Client: The target is a thioesterase from Pseudomonadota.
Target sequence: MGHMNVMYYINFFDQASCHALSACGYKWTEMGDQNMGFADVKHTVEYKGEQKVGSPIVVESCVTRRGRTSLTLKHRMTNAETGELAATMEVITIHFDLAARKPVPLREDTIELIDSLLVENPED
Starting antibody Fv, heavy (H:) then light (L:) chain, each numbered sequentially: VH: EVQLVESGGGLVKPGGSLRLSCAASGFTFSDSRMHWVRQAPGKGLEWVSSITSRGDSTYYADSVKGRFTISRDNSGNSLFLQMNSLRVEDTAVYYCARTETITRNGNYFDVIANWGQGTLVTVSS VL: QSVLTQTPSASGTPGQRVTISCSGSRSLMRNRQIYWFQQFPGAAPQLLIYRSKRRASGVPARFSGSKSDTSASLAISGLRSEDEAHYYCAAFDSSRFARVFGGGTKVTVL

Folding the sequences together gives this model.
Amino acid sequence: MGHMNVMYYINFFDQASCHALSACGYKWTEMGDQNMGFADVKHTVEYKGEQKVGSPIVVESCVTRRGRTSLTLKHRMTNAETGELAATMEVITIHFDLAARKPVPLREDTIELIDSLLVENPED
Amino acid sequence: EVQLVESGGGLVKPGGSLRLSCAASGFTFSDSRMHWVRQAPGKGLEWVSSITSRGDSTYYADSVKGRFTISRDNSGNSLFLQMNSLRVEDTAVYYCARTETITRNGNYFDVIANWGQGTLVTVSS
Amino acid sequence: QSVLTQTPSASGTPGQRVTISCSGSRSLMRNRQIYWFQQFPGAAPQLLIYRSKRRASGVPARFSGSKSDTSASLAISGLRSEDEAHYYCAAFDSSRFARVFGGGTKVTVL
């Protein structure tokens, strides 16, 4: 039985980031059509426990900070059978114009949705 | 000092129209989201409409959708509410309100912080 | 149904603690932030609390906010006669892309 390597953890966290950004009003497919995206500038990952390949994993996500062009996301990965914390990731990501290759402000029509999802002290 | 001054309220018959204005000063109007919130006499607050800082998106309460139009003139520092097909239940004081961005430890927090004095709209036969 | 429910009134004597509640559906309230507004008679509302527990600039420390998954509370400790006003909670209802206000609580200082 193989244990999940770092690549599997990162894949789950990348999917979680896409889902979190979609919940904030940034759908993956529409961003590509608009030549817009998010560029991750920092990941902080803590590995808390090994998981076997095929383990039932749940990732819970929240927004912990909103800046002018940036979001900070936090992801928690737990084993759904045992409840044990497997890993966490904090992500700093920047809204980015792919054509101009520069940061741009978060879309104004998403600000209230982002703020409604924001958790200032996660795991309090 | 931030100031929001509403005008254009008055008495109007059901089915009529009225246009409200809000003159803004003391802040960069073109950087702020703006709102209309109403309060029927003796009642609570009801959100009516919002508009983005550049005017490219508008939002309406279900009770006014299709009848009211929010707009803004950023060069004239003015917010507007065109009210058509008015009903008795639209009777209220109408407030202009501004979203302010509070920055704290690198976090941005948008809040509805500044309100005008309101203008009374009375819809009756 | 994105209605915020407040008790219609609360009262206390000077120096007492008064608590105002605001409740809503889990979908409106869970992981969401509540805002509180104070309105004196004949005046426009004023921001009192943002992000459920943060005081707006100039708001005295005797005002505090708290929140759970389905409810929020505004507490006034050391009640003063100048605190007599209506208090409204508010939230953003993402399912309707709409702002929602509670029905208001009139605080009376006896």
Every structure and outcome discussed here is a model's computed view of the interface, not a laboratory measurement.

Client: What is the expected binding outcome of the first candidate, H: R to Y at position 33 in CDR-H1 with L: R to A at position 54 in CDR-L2?

Consultant: Probably much diminished binding, so the starting design stays the current lead. In that lead, H:R33 lies against target E108 and I111 on a helix, and L:R54 forms a salt bridge with target E120. With both edits the model no longer settles on a trustworthy arrangement. A likely reason is that each edit takes a positive charge away from an acidic patch, but the pair can't be separated.

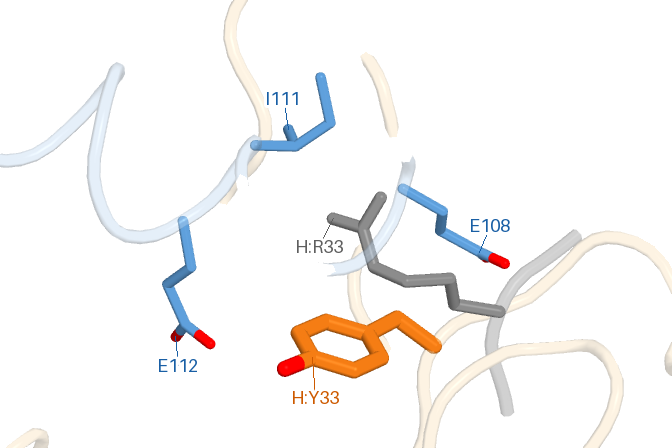
H: R to Y at position 33, old side chain gray and new one orange, with target E108, I111 and E112 in blue. These views use one predicted model apiece and draw its polar contacts as dashes; some don't hold up in repeat predictions, and the text doesn't count them.

Client: I'd like to know whether H: S to L at position 53 in CDR-H2, together with L: R to N at position 51 in CDR-L2, improves the affinity for the target.

Consultant: No, predicted affinity drops, and neither edit is kept. H:S53 hydrogen-bonds target E108 through both backbone and side chain; L53 keeps the backbone bond and adds only packing. L:R51 does more in the lead: it bonds the backbone of target D115 and L118, packs on L118 and pairs with E120. N51 keeps just a hydrogen bond to E120. The shorter, uncharged side chain probably can't cover all those roles, though the leucine may share the blame.

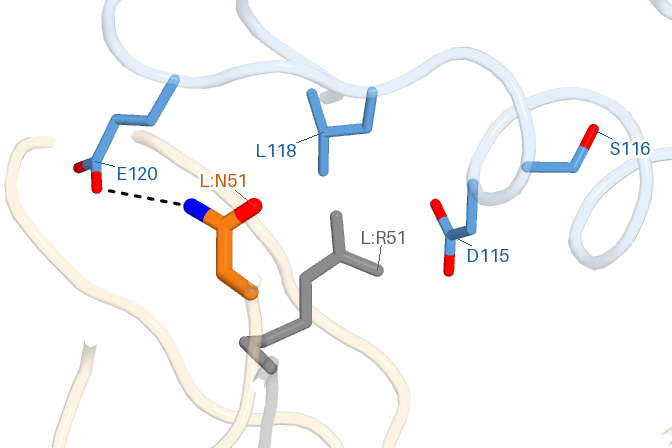
L: R to N at position 51, with target D115, S116, L118 and E120.

Client: Does a candidate with four edits improve binding: H: T to R at position 52, H: Y to H at position 59, H: D to E at position 110 and L: R to K at position 99?

Consultant: No, it's predicted to make binding much worse, and the lead is unchanged. H:D110, in CDR-H3, holds a salt bridge with target R66, packs on I111 and makes a backbone hydrogen bond to D115. L:R99, in CDR-L3, pairs with target E112, H:T52 packs on E108, and H:Y59 only grazes D109. The D to E and R to K edits both preserve charge, so charge loss doesn't account for the result. The new interface is too uncertain to read, and no single edit can be singled out.

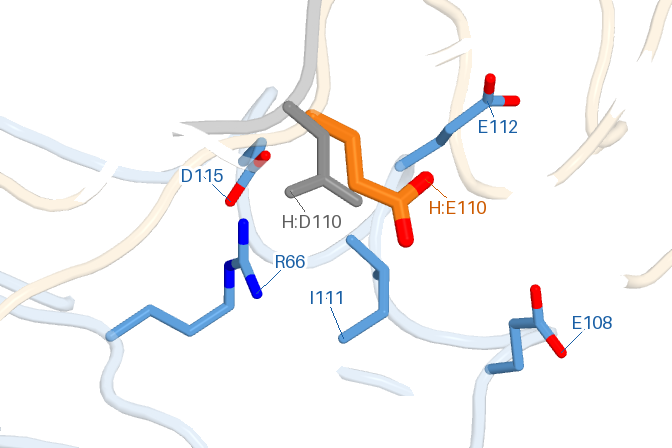
H: D to E at position 110, laid onto the earlier design's pose, with target R66, E108, I111, E112 and D115.

Client: What is the expected binding outcome of H: R to S at position 54, H: N to T at position 107, H: D to N at position 110 and L: A to L at position 56?

Consultant: Probably diminished binding; the lead stands. Three of the positions look much as before: H:S54 still only skims target E108, H:T107 packs on R65 as N107 did, and L:L56 has no steady contact, like the alanine. The visible change is at H:110, where N110 keeps a hydrogen bond to target R66 but loses the salt bridge, the packing on I111 and the link to D115. Losing the negative charge opposite an arginine is a plausible cause, not an isolated one.

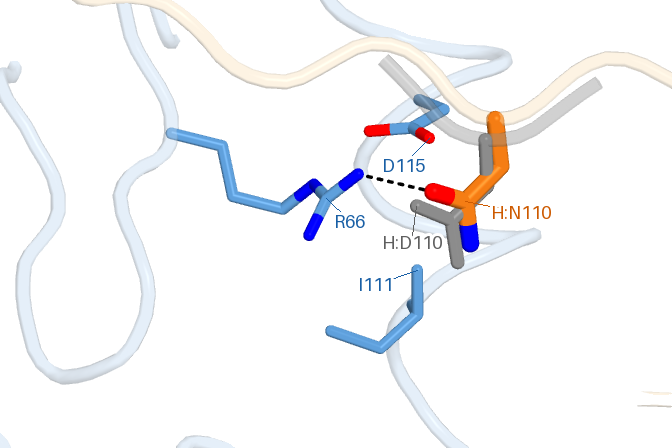
H: D to N at position 110, with target R66, I111 and D115.

Client: Does H: T to R at position 52, paired with L: R to I at position 51, raise the affinity?

Consultant: No, affinity is expected to fall, and both edits are dropped. H:R52 reaches further than the threonine, packing on target E108 and D109. On the light chain, I51 gives up the bonds to the backbone of D115 and L118 and the salt bridge, leaving only a marginal approach to E120. Isoleucine can't hydrogen-bond through its side chain or carry charge, which probably costs more than the extra heavy-chain packing returns.

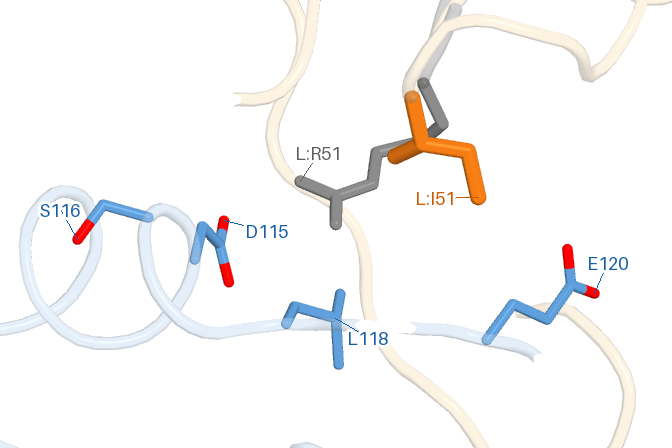
L: R to I at position 51, with target D115, S116, L118 and E120.

Client: Does this candidate improve binding: H: R to L at position 33, H: F to N at position 109, H: D to Y at position 110 and L: R to Y at position 51?

Consultant: No, the prediction is much worse binding, and the lead holds. Three charged positions, H:R33, H:D110 and L:R51, become uncharged at once, while H:F109, which lightly touches target R66, D115, L118 and E120 in the lead, turns polar. The model has no dependable placement for the result. Loss of charge pairing on both sides of the site is the simplest inference, but the four edits can't be ranked against each other.

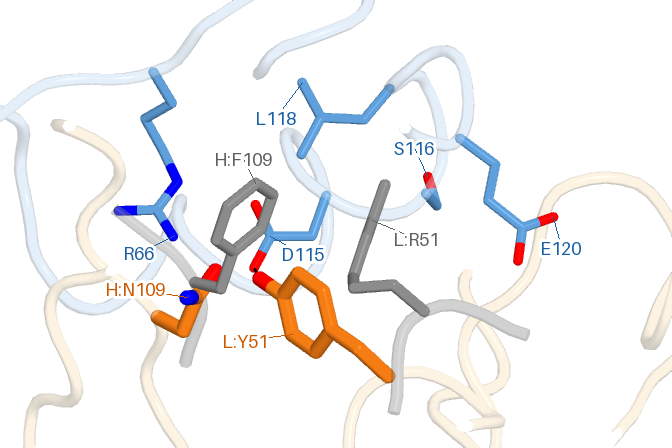
L: R to Y at position 51 and H: F to N at position 109, with target R66, D115, S116, L118 and E120.

Client: What is the expected binding outcome of H: T to S at position 52, H: Y to F at position 108, H: D to L at position 110 and L: R to K at position 51?

Consultant: Probably much diminished binding, with nothing carried forward. In the lead, H:Y108 runs along target R66, G67 and R68 and bonds to R66 through its backbone. Lysine at L:51 keeps the positive charge and serine at H:52 is a mild change, whereas leucine at H:110 can't pair with target R66. That makes the leucine a reasonable suspect, but the predicted pose is too unsure to confirm it.

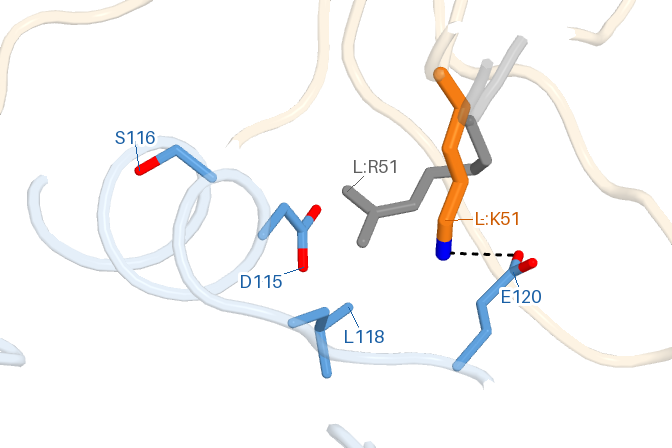
L: R to K at position 51, with target D115, S116, L118 and E120.

Client: Would H: T to Q at position 52, H: F to P at position 109, H: D to T at position 110 and L: N to D at position 31 improve the affinity?

Consultant: No, affinity is predicted to drop sharply, so the starting design is still the lead. Threonine at H:110 is polar but uncharged, so the salt bridge with target R66 can't form. Proline at H:109 also restricts the backbone of CDR-H3. L:N31, in CDR-L1, only brushes target S116 and L117 to begin with. Once more there is no reliable pose, so how the four edits share the loss stays open.

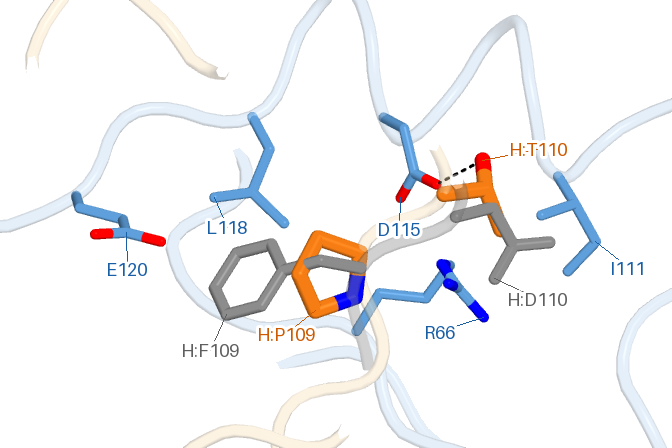
H: D to T at position 110 and H: F to P at position 109, with target R66, I111, D115, L118 and E120.

Client: Does H: Y to H at position 59 in CDR-H2, with H: Y to E at position 108 in CDR-H3, improve binding to the target?

Consultant: Yes, by prediction, and both edits carry forward into a new current lead. H:E108 keeps a backbone bond with target R66 and the packing on G67 and R68, and adds a salt bridge with R66. A negative side chain beside that basic stretch is the likely benefit. H:H59 loses only a faint contact with D109. There are costs: H:R33 no longer packs on target E108, and H:D110 loses its packing on I111 and its bond to D115.

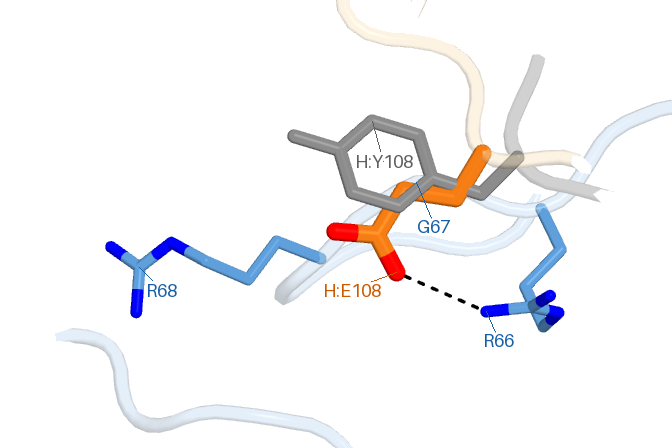
H: Y to E at position 108, with target R66, G67 and R68.

Client: What is the expected binding outcome of H: R to G at position 54 with L: N to P at position 31, on this lead?

Consultant: Probably diminished binding; the lead keeps R54 and N31. H:G54 skims target E108 just as the arginine did. L:N31 packs on target V119 in the lead, while P31 makes only slight contact with S116, and neighboring L:R32 loses its bond to the S116 backbone. Yet H:F109 gains packing on L118 and E120, and H:N107 gains a bond to the R66 backbone. The contacts are mixed and don't fully explain the drop.

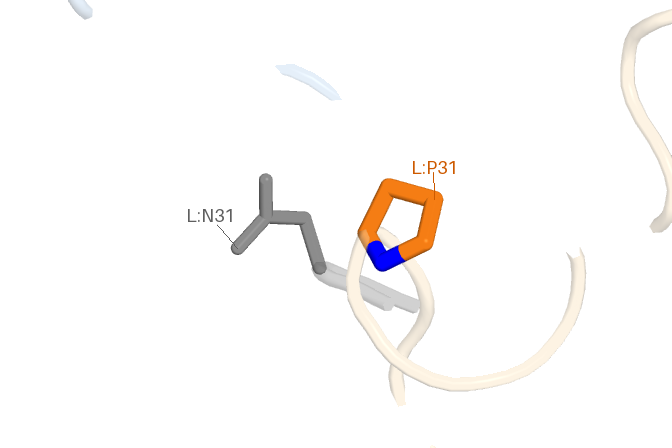
L: N to P at position 31, with the old binder laid onto the new pose and no target residue close enough to be drawn.

Client: Do these edits improve the affinity: H: N to D at position 105, L: R to P at position 32, L: S to I at position 94 and L: R to L at position 99?

Consultant: Yes, predicted affinity improves, and all four join the lead. L:I94, in CDR-L3, now packs on target E112, L113 and S116, where the serine made only light contact. L:P32 swaps a hydrogen bond to the S116 backbone for packing on S116. L:L99 gives up a salt bridge with E112 and touches nothing steadily, nor does H:D105. H:F109 also settles onto L118 and E120. Added nonpolar surface at L:94 probably helps, though it isn't tested alone.

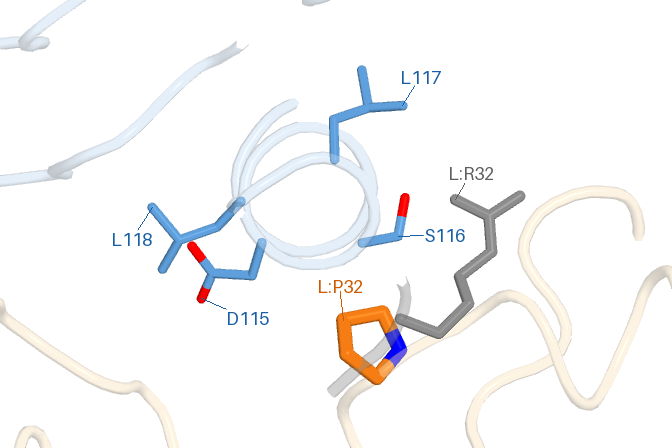
L: R to P at position 32, with target D115, S116, L117 and L118.

Client: Does L: N to D at position 31 together with L: R to Y at position 51 improve binding?

Consultant: No, it's predicted to be much worse, and the lead stays put. L:D31 packs on target S116 just as N31 does. L:Y51 still packs on L118 and hydrogen-bonds D115, but it has no salt bridge with E120 and no bonds to the backbone of D115 and L118. Tyrosine's lack of positive charge is the likeliest reason, though the added negative charge at L:31 could contribute.

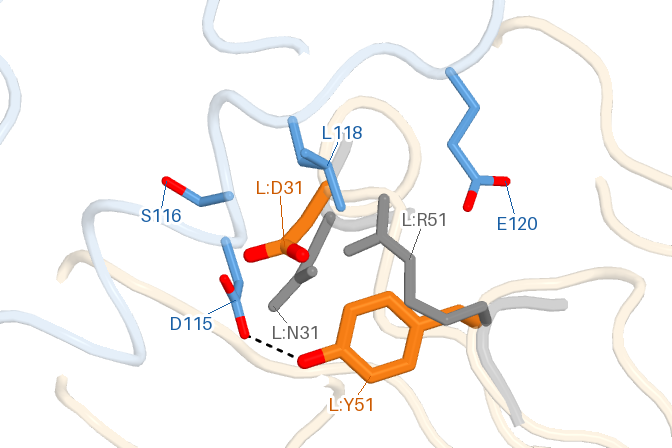
L: R to Y at position 51 and L: N to D at position 31, with target D115, S116, L118 and E120.

Client: What is the expected binding outcome of H: N to Y at position 107 with L: F to Q at position 92?

Consultant: Probably improved binding, and both edits are carried forward. H:N107 packs on target R65 and bonds the R66 backbone. H:Y107 hydrogen-bonds R65, packs on R65, L118 and E120, and bonds the backbone of N121. L:Q92 packs on target E112 as the phenylalanine did. The larger aromatic side chain, still able to hydrogen-bond, probably accounts for the wider reach, even though H:E108 loses its backbone bond with R66.

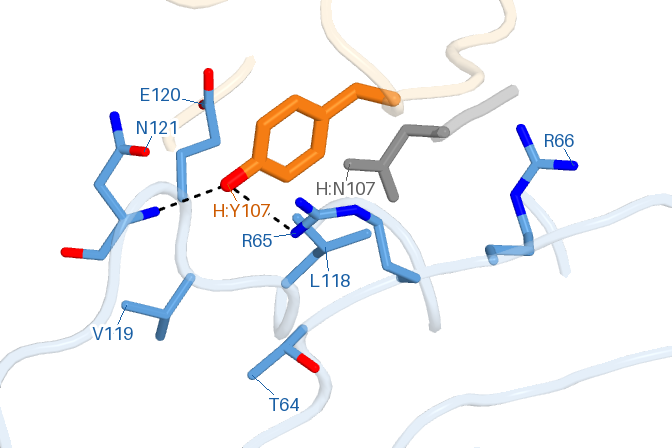
H: N to Y at position 107, with target T64, R65, R66, L118, V119, E120 and N121.

Client: Would affinity improve with H: R to S at position 54, H: Y to N at position 107, H: F to Y at position 109 and H: D to N at position 110?

Consultant: No, affinity is predicted to fall steeply, and the lead is unchanged. H:N107 returns to R65 and the R66 backbone, losing L118, E120 and N121. H:N110 again trades its salt bridge with target R66 for a hydrogen bond and leaves I111. There are gains: H:Y109 adds a hydrogen bond to E120, and H:E108 regains its salt bridge with R66. The smaller side chain at H:107 and the lost charge at H:110 probably outweigh them, in unknown proportion.

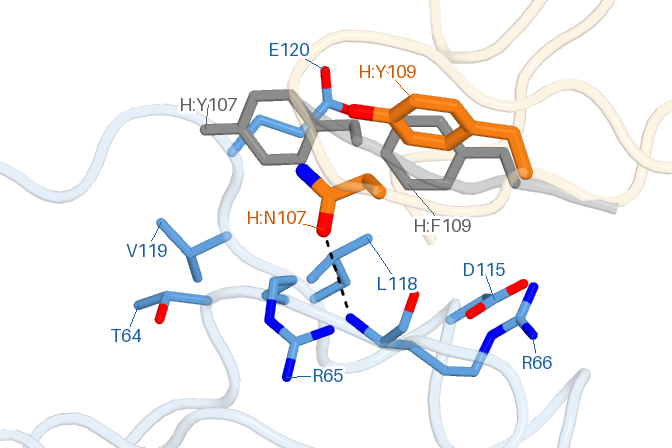
H: Y to N at position 107 and H: F to Y at position 109, with target T64, R65, R66, D115, L118, V119 and E120.

Client: Which design is the overall best, and what does this target want from a binder?

Consultant: The best is the lead that gained H:Y107 and L:Q92, predicted to be far better than the start.
Final design, heavy then light chain: VH: EVQLVESGGGLVKPGGSLRLSCAASGFTFSDSRMHWVRQAPGKGLEWVSSITSRGDSTHYADSVKGRFTISRDNSGNSLFLQMNSLRVEDTAVYYCARTETITRDGYEFDVIANWGQGTLVTVSS VL: QSVLTQTPSASGTPGQRVTISCSGSRSLMRNPQIYWFQQFPGAAPQLLIYRSKRRASGVPARFSGSKSDTSASLAISGLRSEDEAHYYCAAQDISRFALVFGGGTKVTVL

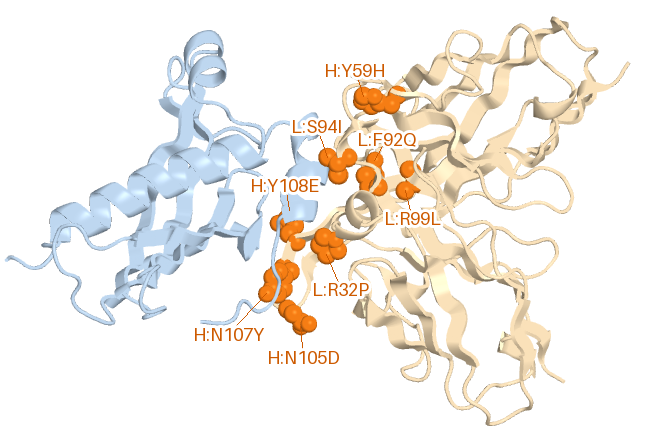
The whole final complex, target pale blue and binder pale orange, with side chains that differ from the start as orange spheres.

Consultant: The predictions favor charge matched to each part of the site. Facing target R65 and R66, keep aspartate at H:110: E, N, L, T and Y all appear only in losing candidates, always with other edits. Glutamate at H:108 and a large, hydrogen-bonding aromatic at H:107 each came in with a gain, each alongside one other edit.

Facing the target's acidic residues, arginine is favored at H:33, near E108 and E112, and at L:51 and L:54, near E120. At L:51, N, I, K and Y all lose in company, so positive charge alone may not be enough. L:54 was tried only once, as alanine. Not every arginine is needed: L:99 became leucine in a winning set.

Between these charges, a nonpolar side chain at L:94 suits E112, L113 and S116, and phenylalanine at H:109 suits L118. Small polar residues at H:52 and H:53 fit beside E108; larger replacements there appear only in losing sets. What to avoid, above all, is neutralizing H:D110 or L:R51. Because every candidate combined edits, these remain preferences to test singly, not settled rules.